# Nanobody variants against a Bacteroides HipA N-terminal domain-containing protein

A helical leucine, with a cysteine beside it and a phenylalanine one turn away, marks the site on the target, a HipA N-terminal domain-containing protein from Bacteroides. Neighbouring loops add hydrophobic side chains, charges and exposed backbone. All structures and binding outcomes here are computed, not measured.

Target sequence: MRELKIFCNHIYAGLLTEHSKQEYTFCYDDGYFINPSLPAISLTLSKSHQSYTSQYLFPFFTNLLPEGANKKIFCRLCKINEEDYFSILSALEIKDMLRS

Starting nanobody: EVQLVESGGGLVQPGGSLTLSCAASGSTLEFNIMAWYRQAPGKKRELVAGIMYAGITLYMDSVKGRFTISRDNAKNSVYLQMNSLRAEDTAVYYCTALYYDYRGRDLYEYWGQGTLVTVSS

Computed backbone of the complex, before any changes:
């Protein structure tokens, strides 16, 4: 089980958890969830629900990752399997969604 | 403009030690990875060691146990401590830094000018 704290504009938004390679959850922090002034981290992980479960790492996160040659370079340098998207996300430290 | 400046290269006898230093100037970027590459005459450039922002390190097999990479994030600097040097370590050593901008999905790669290390009797 691996966990990553997710921030939005430097405010703690919730916890992304890999329970297994076939089970991922994202859960909004209680305070973040109830505060109507704080935005959802994405349209597909809206604040209509506090918790989300998926068999795959949520597309919002995988769409932030490098692809093609950039993925190969990064994964080679970090000794990460190119298919281990959670490890790539963690190693890039993409955990603070700076929304304008 | 980002500039990487290496120092610490020179002539050393086999079994000796050197410390290479590299500082990034002209930028406040938090580089995801800083690394050292080397290129010997007539050979391909090869990764020697790398270090992530959080301090996780990696090394090529031939330098494990002899070389130590470190970084000082406040100074935007990376260091390579080279011990038990061998003739095969003779090369031009290049400092590199990688910055990934997730908003544009762009990887920016920066290189220094190189510093020569010669291991010879």
């Amino acid at each position: 089980m691996r966990e990553l704290k997710i921030f939005c504009n430097h405010i703690y938004a919730g916890l992304l958890t890999e329970h297994s390679k076939q089970e991922y959850t994202f859960c909004y922090d209680d305070g973040y969830f109830i505060n109507p002034s704080l935005p959802a981290i994405s349209l597909t992980l809206s604040k209509s629900h506090q918790s989300y479960t998926s068999q795959y790492l949520f597309p919002f996160f995988t769409n932030l990752l490098p692809e093609g040659a950039n993925k190969k370079i990064f994964c080679r340098l970090c000794k990460i399997n190119e298919e281990d998207y959670f490890s790539i996300l963690s190693a890039l430290e993409i955990k603070d969604m700076l929304r304008s | 403009e980002v500039q990487l400046v290496e120092s610490g290269g020179g002539l050393v006898q086999p079994g000796g030690s050197l410390t290479l230093s590299c500082a990034a100037s002209g930028s406040t970027l938090e580089f995801n990875i800083m690394a050292w590459y080397r290129q010997a005459p007539g050979k391909k450039r090869e990764l020697v060691a790398g270090i992530m922002y959080a301090g996780i390190t990696l090394y090529m097999d031939s330098v494990k146990g002899r070389f130590t990479i470190s970084r000082d994030n406040a100074k935007n600097s990376v260091y390579l401590q080279m011990n038990s040097l061998r003739a095969e370590d003779t090369a031009v050593y290049y400092c590199t830094a990688l910055y990934y901008d997730y908003r544009g999905r762009d990887l920016y790669e920066y290189w220094g000018q190189g510093t020569l290390v010669t291991v010879s009797s």

Numbering runs sequentially along each chain, without an antibody scheme. Target residues are labelled as such, and all others belong to the nanobody. Each mutant is built on and compared with the baseline, the best design up to that point.

## Y100→F/R103→L

Set against the baseline, Y100→F/R103→L is predicted to bind worse. In CDR3, Y100 hydrogen-bonds to the backbone of target L64 and lies against target P66, L92 and I94, while R103 touches target L98. The mutant cannot be placed reliably. Losing the tyrosine hydroxyl may matter, but the changes are not separated.

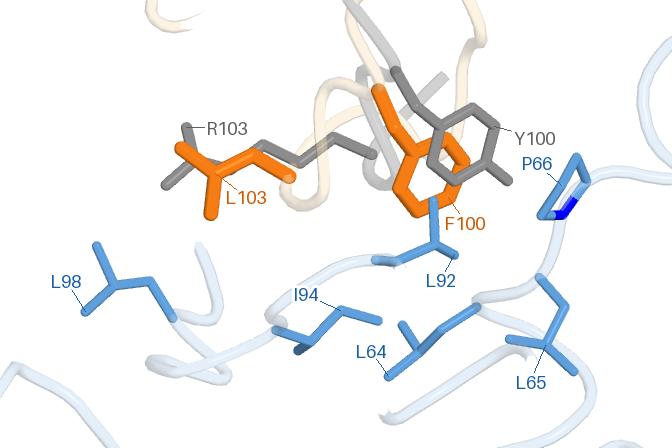
Y100→F/R103→L near target L64, P66, L92, I94 and L98, with old side chains gray, new ones orange and target residues blue. Throughout, dashed lines are the polar contacts of just the one model drawn; the text counts only contacts that most of the models share.

## Y53→D/R105→E

Predicted binding strength for Y53→D/R105→E is lower than the baseline's. Y53 in CDR2 rests on target E93, and R105 in CDR3 forms a salt bridge with target E67 and hydrogen bonds to the backbone of target N63 and L65. The mutant's placement is uncertain, but each new carboxylate would face a glutamate, suggesting repulsion.

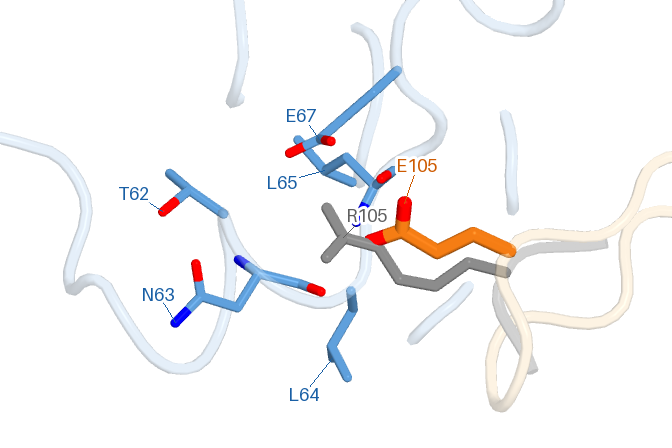
R105→E, overlaid on the baseline pose, near target N63, L65 and E67.

## Y102→S

For predicted binding, Y102→S is detrimental. This CDR3 tyrosine covers target L64 and I94 and hydrogen-bonds to the backbone of target D96. No dependable complex emerges with serine, which is probably too short for either role.

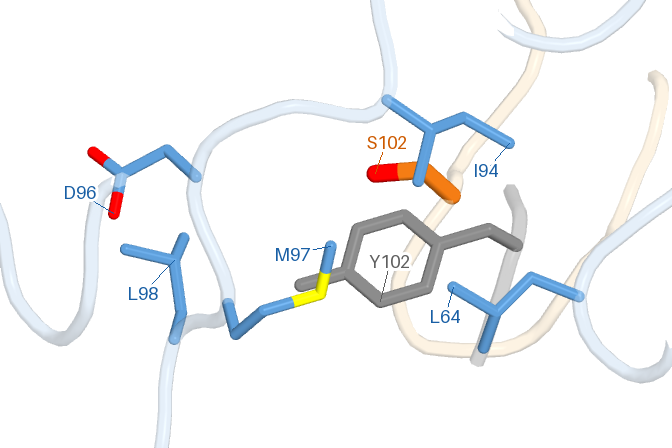
Y102→S, overlaid on the baseline pose, near target L64, I94 and D96.

## M52→Y/R105→T

Between M52→Y/R105→T and the baseline, the predicted advantage goes to the baseline. M52 in CDR2 touches target C78 and A91. Tyrosine may crowd that spot, and threonine cannot keep the salt bridge to target E67, but without a reliable mutant structure both explanations are tentative.

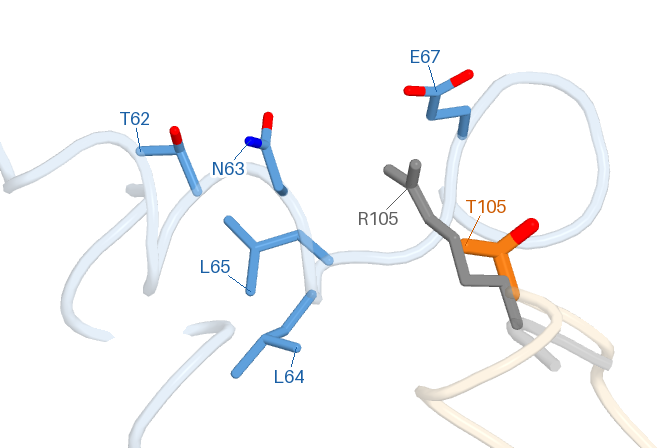
R105→T near target N63, L65 and E67.

## M52→Q/L107→F

M52→Q/L107→F is computed to bind better than the baseline, and both changes are carried forward. In CDR3, L107 touches only target N70, whereas F107 also reaches target P66, F74 and L92. Q52 stays on target C78 but leaves target A91 in this model. The ring's wider hydrophobic coverage is a plausible contributor.

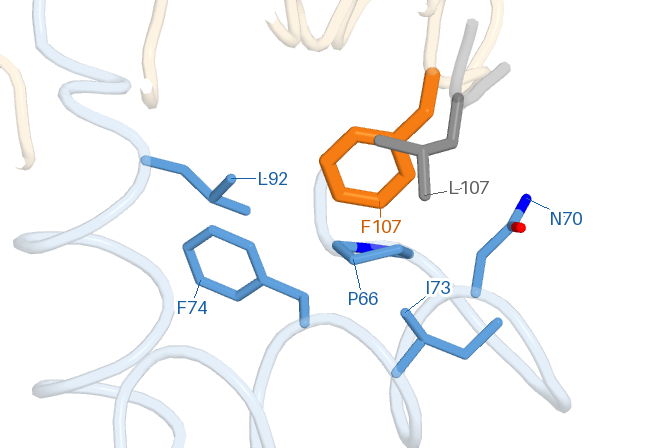
L107→F near target P66, N70, F74 and L92.

## L58→N

Modelled binding strength for L58→N is far higher, making this the new baseline. Both side chains lie against target K79, but asparagine adds a hydrogen bond from CDR2 to the backbone of target L77. The adjacent Y59 gains a backbone hydrogen bond to target K79. The short amide appears to suit the exposed backbone where the target helix ends.

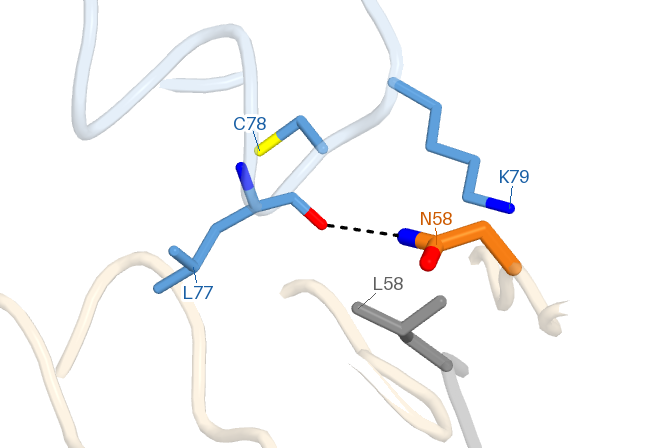
L58→N near target L77, C78 and K79.

## N32→I/F107→S

N32→I/F107→S is strongly detrimental to predicted binding. In CDR1, isoleucine adds contact with target F74 but forfeits the hydrogen bond from N32 to the backbone of target L92. S107 keeps target N70 and loses target I73. Either the missing bond or the missing ring could be responsible.

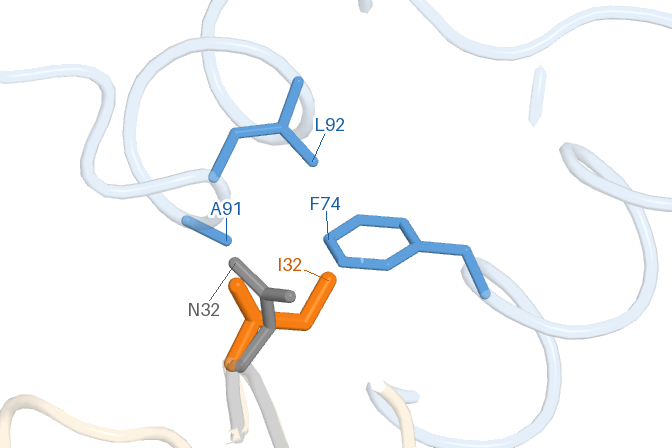
N32→I near target F74, A91 and L92.

## I33→V/L98→V

I33→V/L98→V holds the predicted advantage over the baseline and replaces it. V33 in CDR1 retains target F74, L77 and C78, while V98 in CDR3 keeps target L77 but releases target I73 and F74. N32 and F107 now reach target F74, and E109 meets target I73. The smaller side chains may let their neighbours settle against the helix.

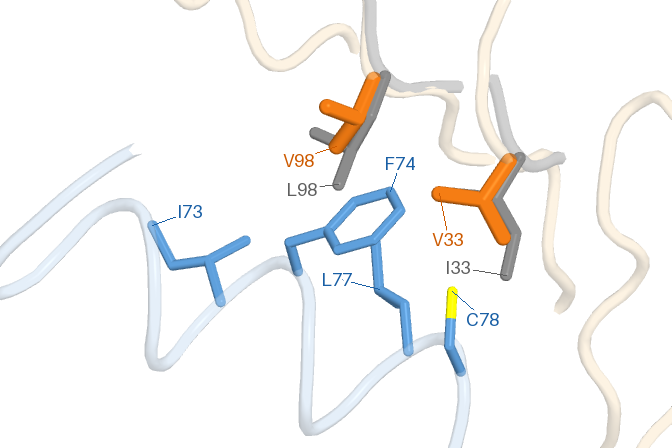
I33→V/L98→V near target I73, F74, L77 and C78.

## Y59→D

Compared with the baseline, Y59→D is predicted to bind about equally, and it is not kept. This CDR2 position hydrogen-bonds to target K79 through its own backbone in both designs, which probably explains why the side chain matters little.

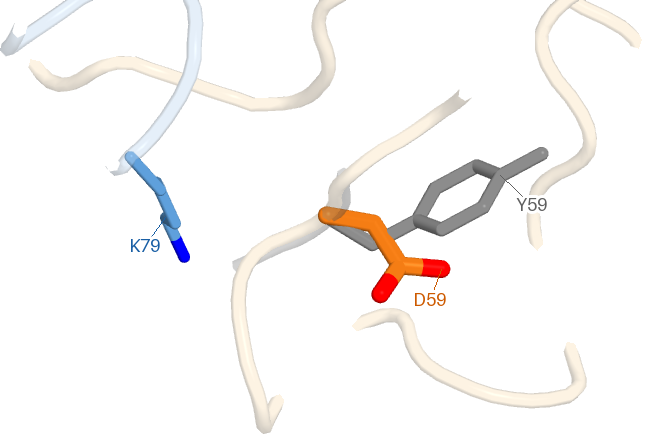
Y59→D beside target K79.

## G50→I/Y100→D

Expected binding strength for G50→I/Y100→D falls far below the baseline's. G50 in CDR2 only grazes target L77, whereas Y100 nestles among target L65, P66, L92 and I94. The mutant has no trustworthy binding orientation. Aspartate would bring charge into a hydrophobic patch, and isoleucine may not fit at position 50.

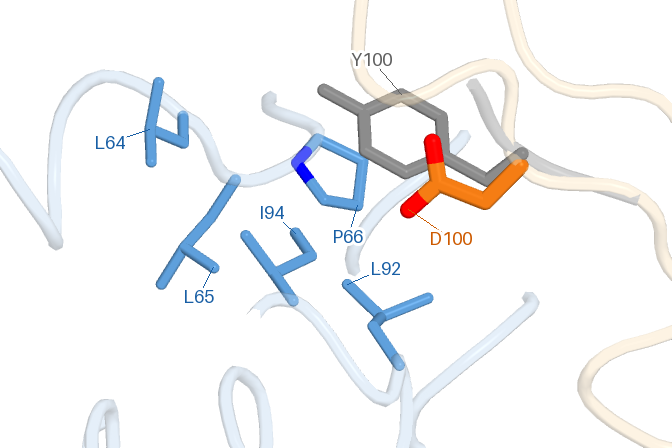
Y100→D, overlaid on the baseline pose, near target L64, L65, P66, L92 and I94.

## V98→M/F107→V

For modelled binding, V98→M/F107→V is highly unfavorable. M98 adds target F74, but V107 retains only target N70, giving up the ring's contacts with target P66, I73 and F74. Y100 also loses target I94. Methionine apparently cannot make up for the lost packing.

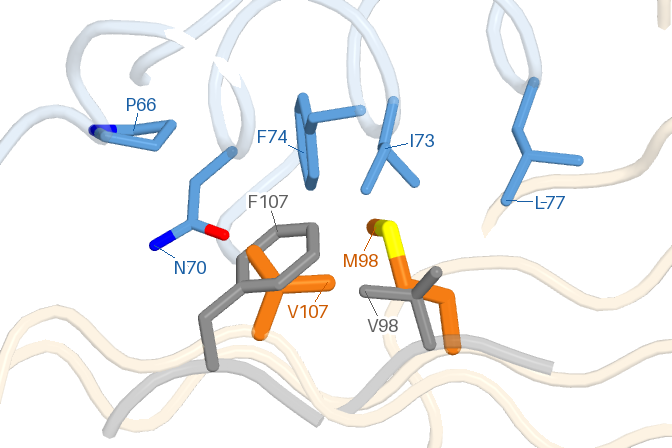
V98→M/F107→V near target P66, N70, I73, F74 and L77.

## G50→L/Y102→L

Against G50→L/Y102→L, the baseline has a large predicted advantage. L102 still covers target L64 and I94 but lacks the tyrosine's hydrogen bonds to the backbone of target D96 and L98. L50 presses on target L77, while V33 loses target F74 and L77. Both lost bonds and crowding may contribute.

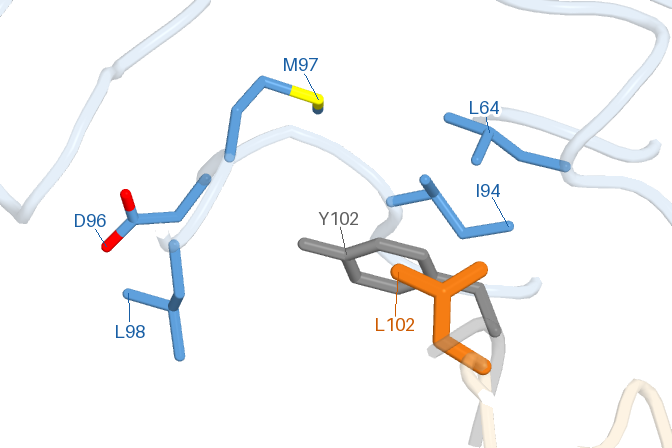
Y102→L near target L64, I94, D96 and L98.

## N32→Y/Y59→D

N32→Y/Y59→D is computed to bind far worse than the baseline. N32 touches target F74 and L92 and bonds to the latter's backbone, whereas Y32 makes no consistent contact. D59 preserves the backbone bond to target K79. Since Y59→D alone is roughly neutral, the bulky tyrosine at 32 is the likely cause.

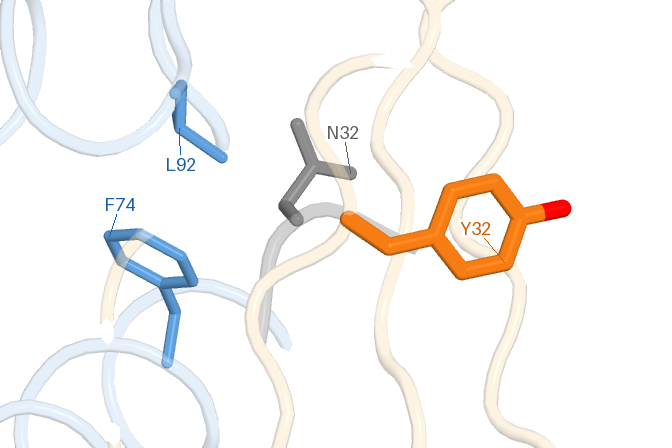
N32→Y near target F74 and L92.

## F107→L

Predicted binding strength for F107→L is lower than for the baseline. Leucine holds target N70, I73 and F74 but misses target P66, and E109 loses target I73. This isolated reversal suggests that the broad ring fills the surface better than an aliphatic side chain.

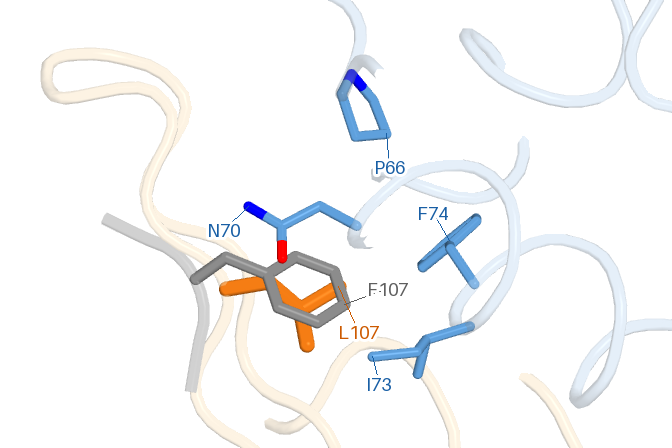
F107→L near target P66, N70, I73 and F74.

## N58→Q

N58→Q is detrimental to computed binding. Glutamine keeps the bond to the backbone of target L77 and even adds target C78, so its own contacts do not explain the decline. The longer side chain may shift the nanobody: K64 approaches the like-charged target K79, and R105 loses its bond to the backbone of target L65.

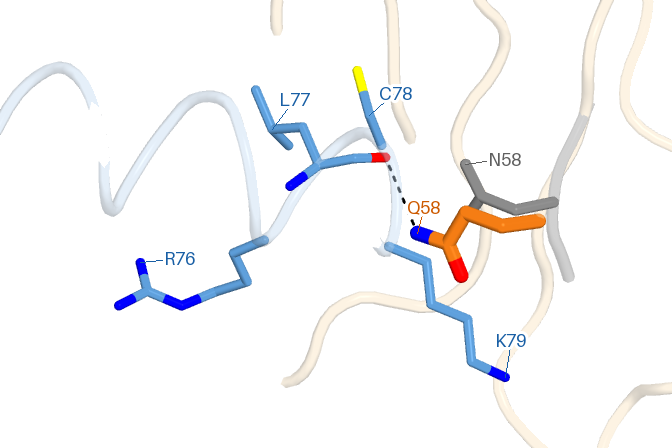
N58→Q near target R76, L77, C78 and K79.

## A35→V/R105→K

A35→V/R105→K versus the baseline is roughly a tie in predicted binding, and the baseline stays. Lysine preserves the salt bridge with target E67 and the bonds to the backbone of target N63 and L65. V35 in CDR1 meets target L77 more fully than alanine does, but V98 loses that contact, perhaps offsetting any gain.

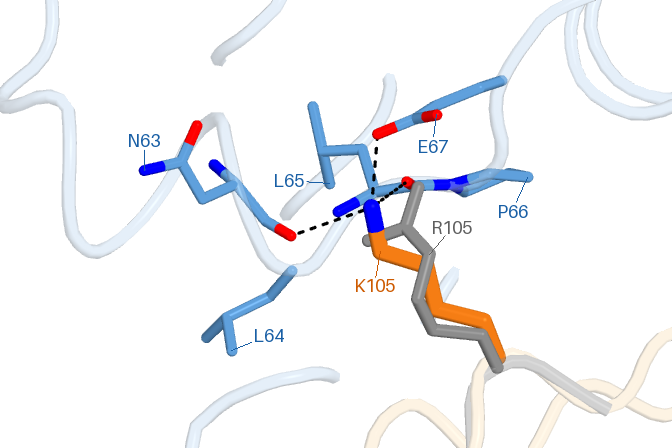
R105→K near target N63, L64, L65 and E67.

## I33→V/M52→Q/L58→N/L98→V/L107→F

The best design overall combines these retained changes. It is predicted to bind far better than the start, and its interface is modelled with confidence.

Final nanobody: EVQLVESGGGLVQPGGSLTLSCAASGSTLEFNVMAWYRQAPGKKRELVAGIQYAGITNYMDSVKGRFTISRDNAKNSVYLQMNSLRAEDTAVYYCTAVYYDYRGRDFYEYWGQGTLVTVSS

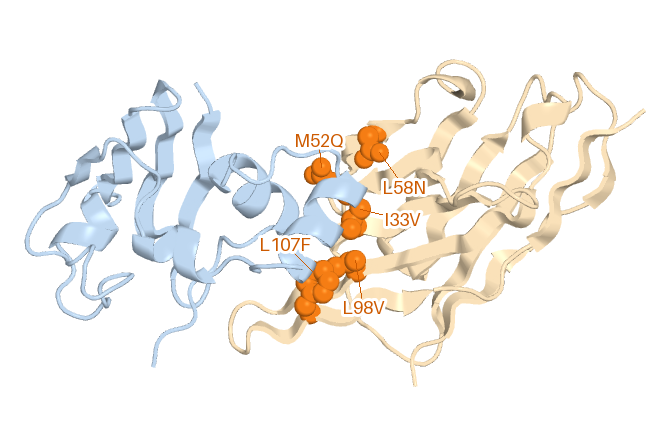
The whole final complex, with the target pale blue, the nanobody pale orange and side chains that differ from the start as orange spheres.

The predictions favor a binder that pairs hydrophobic packing with hydrogen bonds to the target's backbone. Asparagine suits position 58, beside target L77, far better than leucine and better than glutamine, and it also appears preferred at 32, beside target L92. Tyrosines at 100 and 102 serve both purposes, covering the patch around target L64 and I94 while bonding to nearby backbone. A long cation, arginine or lysine, suits position 105 opposite target E67.

Along the helix bearing target F74 and L77, the models favor phenylalanine at 107 and compact valines at 33 and 98, although the valines are tested only together. The contribution of Q52 is likewise not isolated, and position 59 accepts tyrosine or aspartate. The predictions argue against shrinking 102 or 107 and, on evidence from paired changes only, against bulk at 32 or 50, replacing Y100, or placing acids opposite target E67 and E93.